# Shaping a nanobody against a DnaK suppressor protein

The target is a DnaK suppressor protein from Nonomuraea glycinis, or possibly one domain of it.

Target sequence: MTEMSPSERATIHELLDADRKQTTARVAMLRSDLDEITSSSALTGADDEHDPEGSSTAFERAHAQSLLDQALNHLGELDEAVERLRDGSYGICVKCGNRIPVERLLILPAARTCVLCAPRRR

The binder is a 116-residue nanobody with three variable loops, CDR1 to CDR3. Residues are numbered sequentially along each chain, not by an antibody scheme.

Starting nanobody: QVQLQESGGGLVQPGGSLRLSCAASGDISDILLKGWYRQSPGKQRELVATIRVDGIKGHVYSVKGRFTISRENAKNAWYLQMNSLKPEDTGVYYCHAFAFFQGPSWGQGTQVTVSS

Predicted starting complex, target first:
């Protein structure tokens, strides 16, 4: 299949909506996790500058923040993919200009590159 | 290689139901996407329903609410429950799988005929 059919486009929009809902829930969970880390640190006084537990809390916070940043970035990518569906540019690799295989888009609907152009190439 | 075999097609009256089954065998460890396509007379093959490895499902609008894709991972099988069938659902139904290293695999097709 060299062109995306109307049924495939409609299904991809549904998948993007599902991924957005899932990612929104993950953002909410991560924000709650960060709030708990902040509240726990305030209650225990884990802000002592030479306390190894305070240093461990800093790593925990940074990890949770990194995951939250990734989830927020993914939400942005999902919104951009919906815009590409709307404006007709969806499914074209931004690096090489070739059509992205539909199976890749069904798995990763926000993808902007084909497999060969994907960032983690060896 | 992944090998796919469909079953469950046939002749049915409008408003009736059918359940299609797809059995997968061979090197199935890297399947990321399972689905069903159909080809009506004189038309291109079209996606009907899909289920990703993470369990998220998609259905084309014309079958949403009437058809349901499901899977049994322990049996390496997935299904299409088709209710409230209409004459326009007539066609050859193909199971479809996409594996990371192997790419797409297709069954041989099973005929579904909805006739008044």
């Amino acid at each position: 299949m060299t062109e995306m059919s109307p049924s495939e486009r409609a299904t991809i929009h549904e998948l993007l909506d599902a991924d957005r809902k899932q990612t929104t829930a993950r953002v909410a969970m991560l924000r709650s996790d960060l709030d708990e880390i902040t509240s726990s640190s305030a209650l225990t006084g884990a802000d002592d500058e030479h306390d190894p537990e305070g240093s461990s809390t800093a790593f925990e916070r940074a990890h949770a923040q990194s995951l939250l940043d990734q989830a927020l970035n993914h939400l942005g990518e999902l919104d951009e993919a919906v815009e590409r569906l709307r404006d007709g540019s969806y499914g074209i690799c931004v690096k090489c200009g070739n059509r992205i295989p539909v199976e890749r888009l069904l798995i990763l609907p926000a993808a902007r590159t084909c497999v060969l152009c994907a960032p983690r190439r060896r | 290689q992944v090998q796919l075999q469909e079953s469950g097609g046939g002749l049915v009256q409008p408003g009736g139901s059918l359940r299609l089954s797809c059995a997968a065998s061979g090197d199935i460890s890297d399947i990321l996407l399972k689905g069903w396509y159909r080809q009506s007379p004189g038309k291109q093959r079209e996606l009907v329903a899909t289920i990703r490895v993470d369990g998220i499902k998609g259905h084309v609008y014309s079958v949403k609410g009437r058809f349901t894709i499901s899977r049994e991972n322990a049996k390496n099988a997935w299904y299409l429950q088709m209710n409230s069938l209409k004459p326009e659902d007539t066609g050859v139904y193909y199971c479809h799988a996409f594996a990371f290293f192997q790419g797409p695999s297709w069954g041989q097709g099973t005929q579904v005929t909805v006739s008044s």

The site is mostly helical and joins the target's N-terminal region, from M1 to L15, with a later stretch from P101 to V115. All structures and outcomes here are computed predictions, with no binding measurements behind them. Each trial changes the nanobody and is compared with the baseline, the best design up to that point.

## The CDR3 and CDR1 loops

Q: The starting design has no reliable pose, so its contacts are unknown. What does F100→D + P104→K, in CDR3, do?

A: The pair is predicted to be helpful and becomes the baseline. A pose emerges with D100 against target V115, while K104 packs on target E103 and forms a salt bridge with it. Matching charges may help settle the loop, but neither change is tested alone.

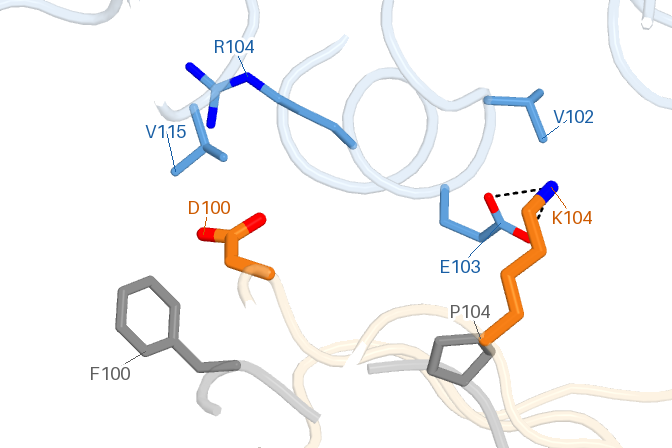
F100→D + P104→K near target V102, E103, R104 and V115, with old side chains gray, new ones orange and target residues blue. Each close-up shows one of several predicted models, with close polar atoms joined by dashes; a bond that most other predictions lack is treated as absent in the text.

Q: In CDR1, L32 rests on target I107. What comes of L32→Q?

A: This change is expected to help, and it is carried forward. Q32 still packs on I107, and the binder's D100 gains a salt bridge to target R104. Glutamine may preserve the packing while letting the nearby loops sit more favorably.

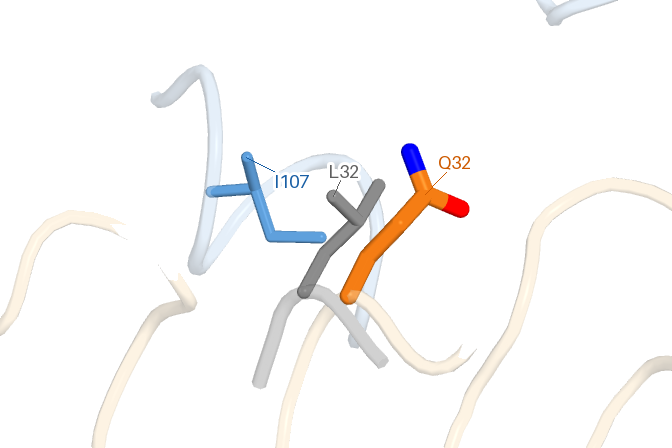
L32→Q beside target I107.

Q: L33 in CDR1 packs on target E103, L106 and I107, and F98 in CDR3 on target P101, E103, R104 and I107. How does L33→F + F98→H fare?

A: It is predicted to be very harmful, and no reliable pose remains. Phenylalanine may crowd position 33, or the smaller, more polar histidine may cover the target poorly at 98.

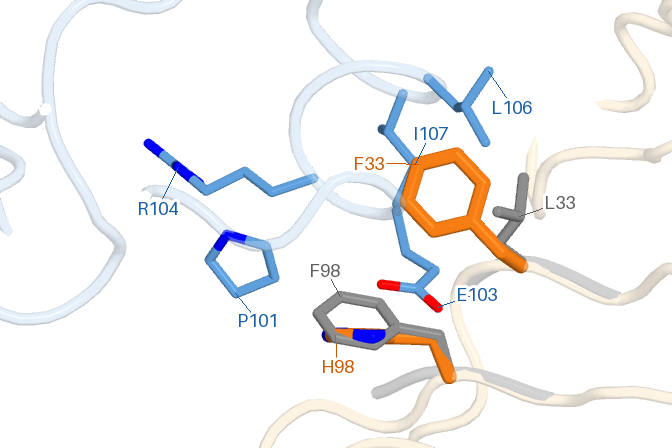
L33→F + F98→H with target P101, E103, R104, L106 and I107.

Q: In CDR3, F101 touches target V115, and K104 pairs with target E103. What follows from F101→L + K104→P?

A: The pair is predicted to be harmless but no better, so the baseline stays. L101 keeps the V115 contact, whereas P104 only grazes E103. The binder's Y37 loses a hydrogen bond to target E8, and F98 leaves target P101. A new salt bridge from binder R52 to target D19 may offset these losses.

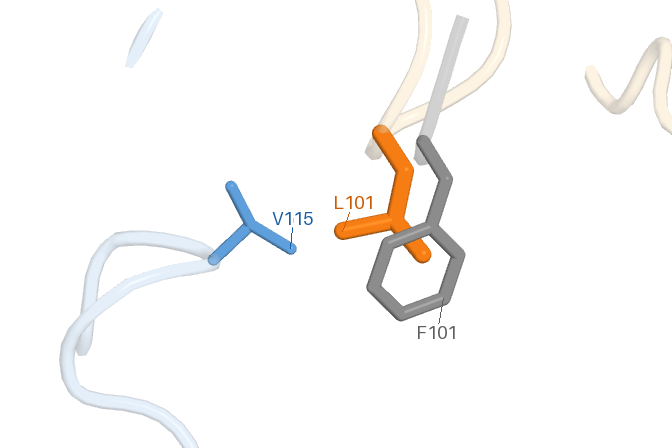
F101→L beside target V115.

Q: Also in CDR3, H96 packs on and hydrogen-bonds to target E103, while D100 bridges to target R104 and touches V115. What about H96→N + D100→K?

A: These changes are expected to hurt badly, and the model no longer settles on a pose. Lysine would bring a positive charge toward R104, and asparagine may not reproduce the histidine's contacts. Either could be responsible.

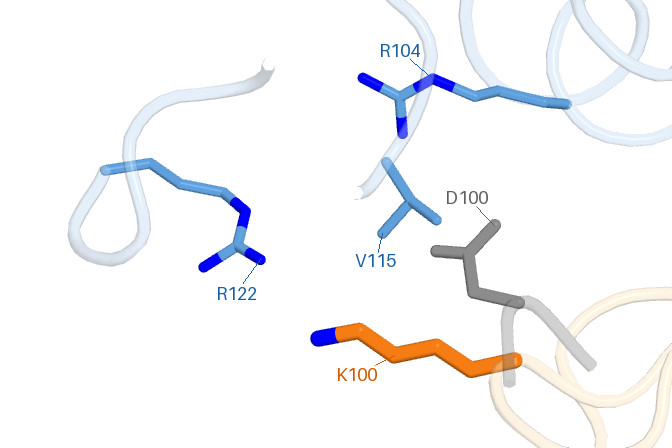
D100→K near target R104, V115 and R122.

## CDR2 and the other loops around target I107

Q: R52 in CDR2 packs on target I107 and hydrogen-bonds to its backbone, while F98 covers target P101, E103, R104 and I107. What does R52→F + F98→Y bring?

A: The prediction is neutral, and the pair is not kept. The nanobody takes a different pose, with F52 against target R104, I107, L108 and V115, and Y98 on target P101 alone. The new aromatic packing may make up for the contacts given up.

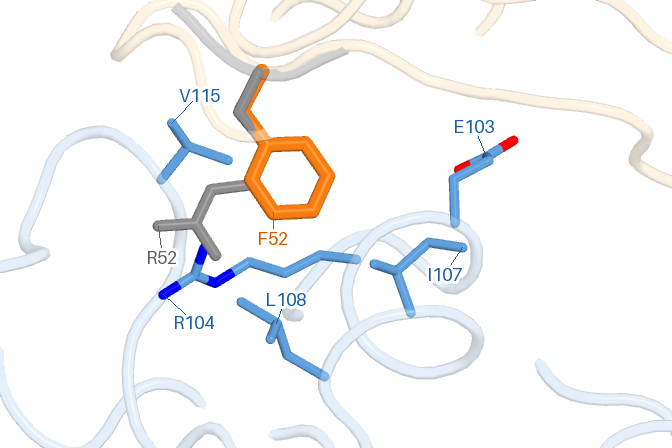
R52→F with target E103, R104, I107, L108 and V115.

Q: L33 and F98 both lie against target E103 and I107. How does L33→F + F98→A turn out?

A: Predicted harm is severe, with no dependable pose. Alanine removes the ring at 98, which plausibly costs much of the packing. L33→F is present again, however, so the blame cannot be divided.

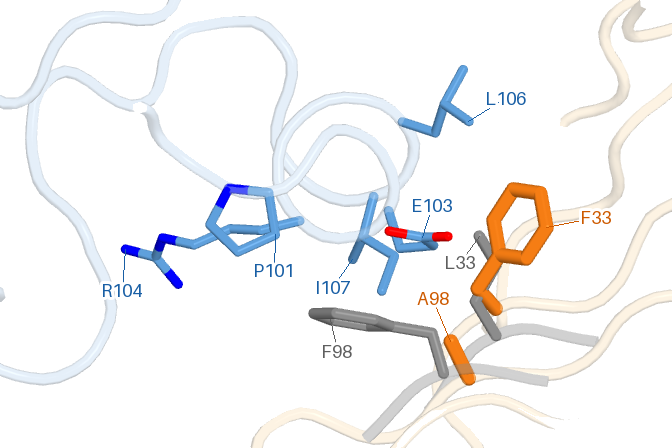
L33→F + F98→A with target P101, E103, R104, L106 and I107.

Q: What happens with L33→G alone, which removes the side chain lying on target E103, L106 and I107?

A: It is expected to hurt greatly, and the pose is lost. This single change shows that position 33 matters in the model. Leucine probably supplies essential nonpolar packing, and glycine may also loosen CDR1.

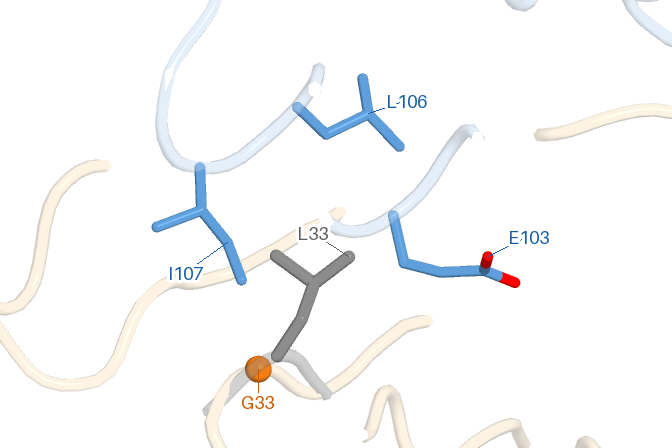
L33→G beside target E103, L106 and I107.

Q: D100 meets target R104 through a salt bridge and V115 through packing. What is the effect of D100→Q?

A: The change is predicted to be harmful. Q100 makes no lasting contact, the binder's F98 slips off target P101 and R104, and F101 leaves target V115. The negative charge seems to hold this part of CDR3 in place.

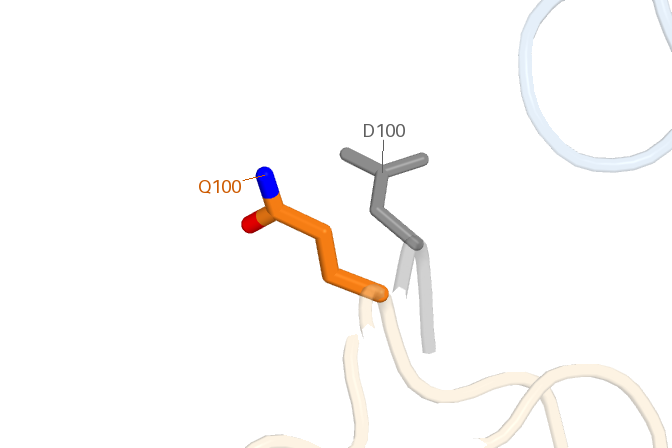
Close-up of D100→Q, with no target residue near enough to be drawn.

Q: R52 holds the backbone of target I107, and F98 spans target P101, E103, R104 and I107. Where does R52→M + F98→D lead?

A: This pair is predicted to be strongly harmful, leaving no trustworthy pose. Methionine cannot make arginine's hydrogen bond, and aspartate replaces a broad ring with a negative charge near target E103. The latter looks the likelier cause, though it is not isolated.

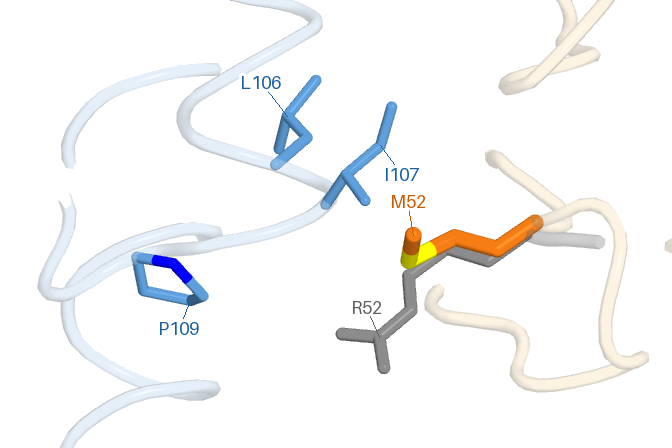
R52→M near target L106, I107 and P109.

## The CDR2 side of the interface

Q: G58 in CDR2 has no stable contact, while F98 packs on target P101, E103, R104 and I107. What does G58→A + F98→Y do?

A: Together they are expected to help, and both enter the baseline. A58 reaches target L15, and Y98 keeps all the partners of the phenylalanine. A methyl group against leucine is a plausible gain, but the tyrosine may contribute too.

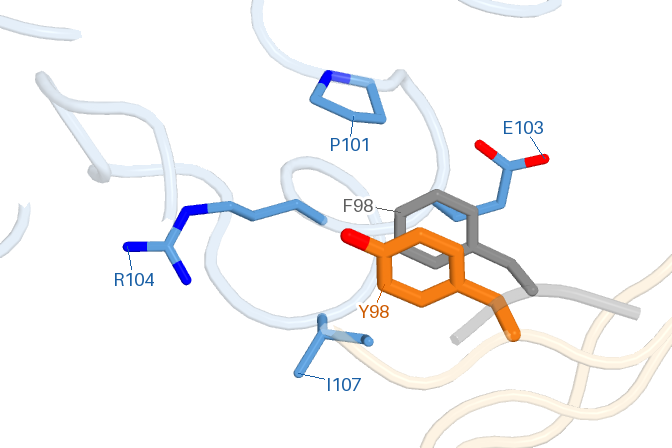
F98→Y with target P101, E103, R104 and I107.

Q: R52 still packs on target I107 and bonds to its backbone. How does R52→T fare alone?

A: It is predicted to be harmless, with no gain, and is not adopted. T52 only brushes target L106 and I107. The binder's Q32 also comes off I107, and framework residue V60 off target S7. These contacts and the arginine's hydrogen bond appear dispensable.

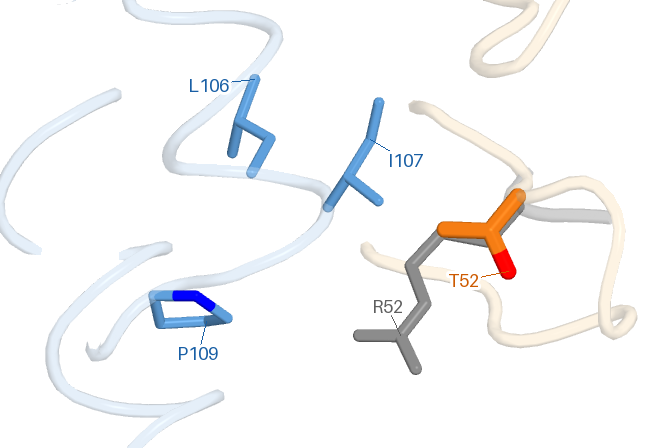
R52→T beside target L106, I107 and P109.

Q: K34 in CDR1 makes no regular contact, unlike R52 on target I107. What comes of K34→M + R52→T?

A: The expected effect is neutral, and the baseline stands. M34 stays clear of the target, and T52 packs on I107. Q32 and V60 lose the same contacts as before. Position 34 probably contributes little directly.

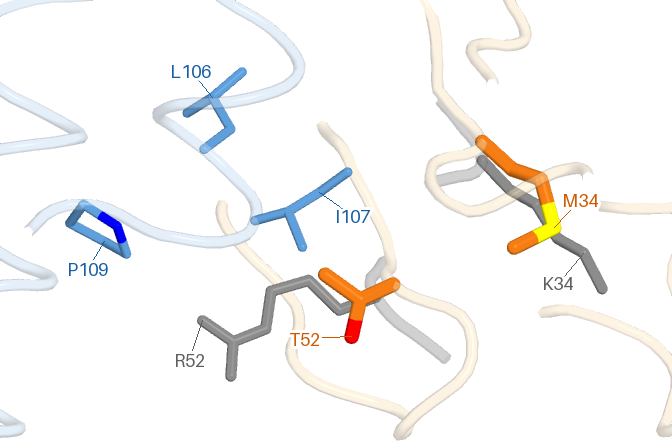
K34→M + R52→T with target L106, I107 and P109.

Q: A58 lies on target L15, and K104 forms a salt bridge with target E103. What about A58→V + K104→P?

A: The combination is expected to hurt. V58 touches target T11 as well as L15, while P104 loses the bridge and scarcely reaches E103. K104→P was tolerated alongside F101→L on an earlier baseline, so the cost could come from a bulkier valine, from a lost bridge that now goes uncompensated, or from both.

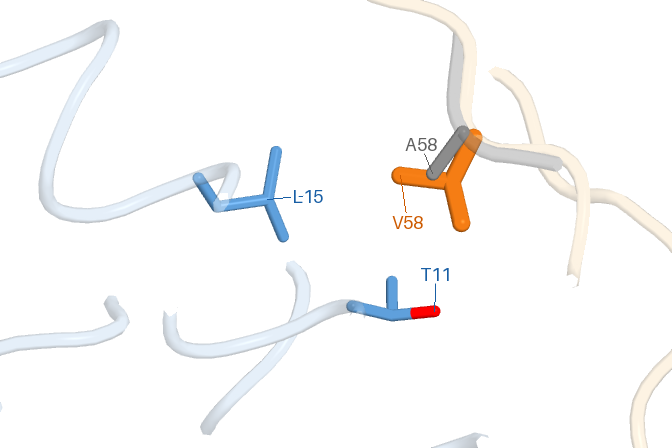
A58→V beside target T11 and L15.

Q: I56 in CDR2 skims target L15, and D100 in CDR3 engages target R104 and V115. What follows from I56→A + D100→W?

A: A harmful effect is predicted. W100 spreads over target R104, I107, L108 and V115, but A56 makes no consistent contact and Q32 leaves target I107. The wider packing may not repay the lost salt bridge, although I56→A could share the blame.

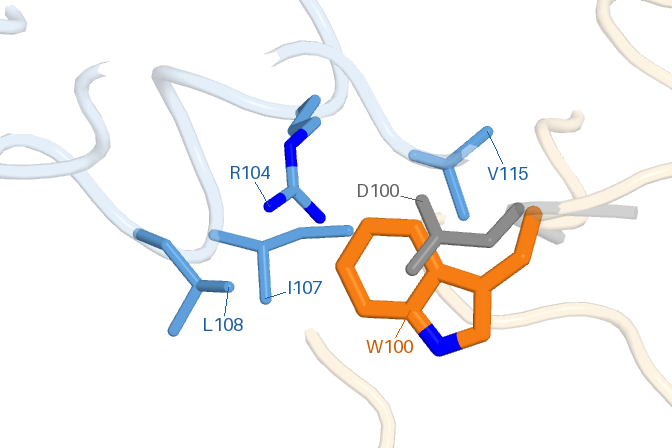
D100→W with target R104, I107, L108 and V115.

Q: I28 in CDR1 has no steady partner, while R52 bonds to target I107. How does I28→T + R52→T turn out?

A: The pair is predicted to be harmless, without improving on the baseline. T28 stays out of contact, T52 lightly touches target L106 and I107, and Q32 again loses I107. The resemblance to R52→T alone suggests that I28→T does little.

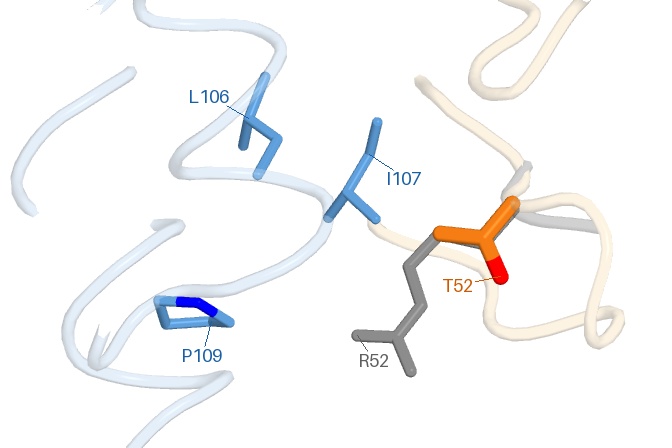
R52→T near target L106, I107 and P109.

Q: I56 makes only glancing contact with target L15. What does I56→V do?

A: It is expected neither to help nor to hurt, and isoleucine stays. V56 touches L15 just as lightly, so the missing carbon probably does little at the interface.

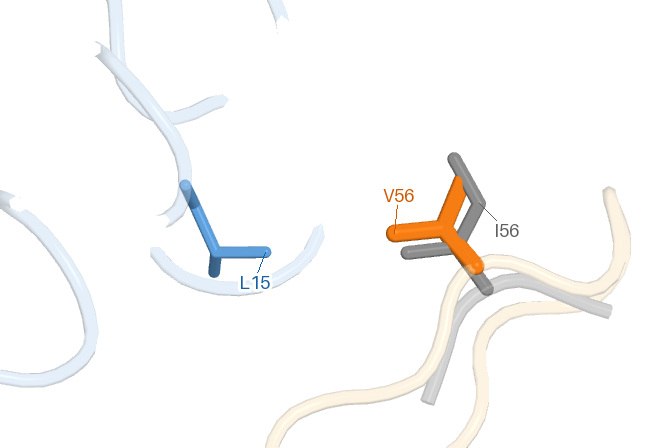
I56→V beside target L15.

## CDR3 facing target R104 and V115

Q: Y98 covers target P101, E103, R104 and I107, and D100 meets target R104 and V115. What is the effect of Y98→L + D100→Q?

A: It is predicted to be very harmful, and no convincing pose is found. D100→Q alone was harmful on an earlier baseline but kept a pose, which suggests that losing the aromatic ring adds to the damage.

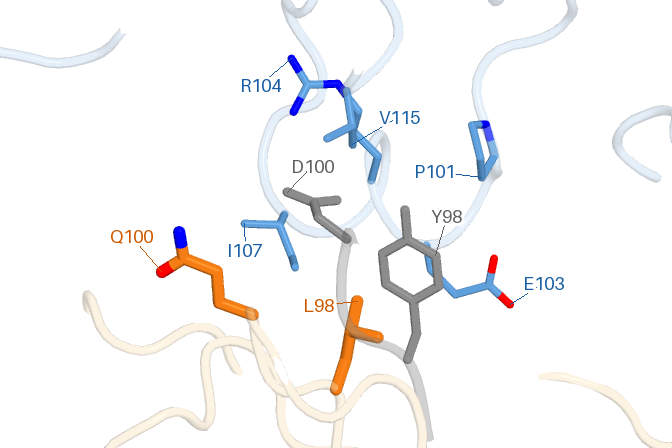
Y98→L + D100→Q with target P101, E103, R104, I107 and V115.

Q: D100 pairs with target R104 and rests on V115. How does D100→Y fare?

A: This change is expected to hurt severely. Y100 still packs on V115, but the salt bridge is gone, the binder's F101 leaves V115, and Q32 leaves target I107. The bulky, uncharged ring probably displaces neighboring side chains while offering no charge to R104.

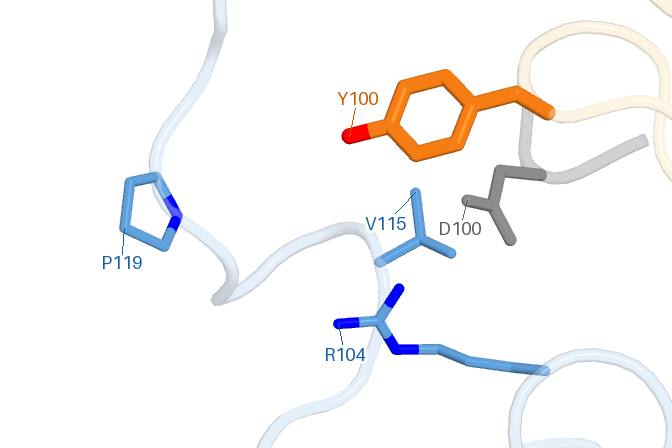
D100→Y near target R104, V115 and P119.

## The interface as a whole

The best design carries L32→Q + G58→A + F98→Y + F100→D + P104→K. It is predicted to be far better than the start, although confidence in its modelled interface is only moderate.

Final nanobody: QVQLQESGGGLVQPGGSLRLSCAASGDISDIQLKGWYRQSPGKQRELVATIRVDGIKAHVYSVKGRFTISRENAKNAWYLQMNSLKPEDTGVYYCHAYADFQGKSWGQGTQVTVSS

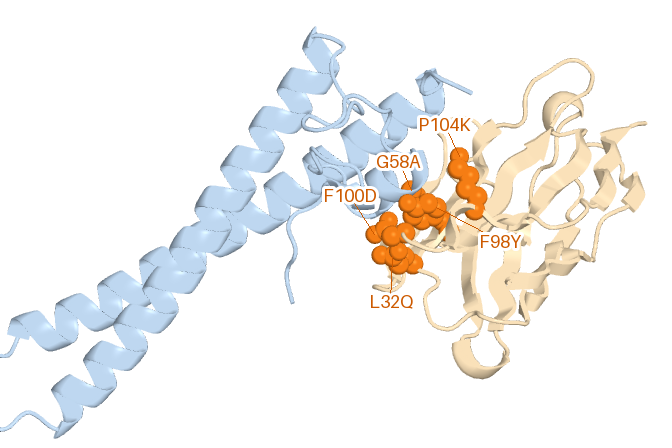
The final complex, with the target pale blue, the binder pale orange and side chains that differ from the start as orange spheres.

The predictions favor nonpolar packing on the target's P101–I107 stretch, flanked by matching charges. On the binder, that means leucine at 33, an aromatic phenylalanine or tyrosine at 98, and aspartate at 100 opposite target R104. H96 and K104 both engage target E103, though neither is tested alone. Glutamine is favored over leucine at 32, and alanine at 58 goes well with Y98.

The modelled framework adds Q44 on target M1, L47 on target E8 and L106, V60 on target S7, and a salt bridge from K64 to target E14, none of them varied here. Binder positions 28, 34, 52, 56 and 101 tolerate at least one substitution.

The predictions argue against glycine at 33 and against giving up the negative charge at 100, even for a large ring that touches more of the target. They also caution against phenylalanine at 33 and histidine, alanine, aspartate or leucine at 98, each of which appears only in paired changes that lose the pose.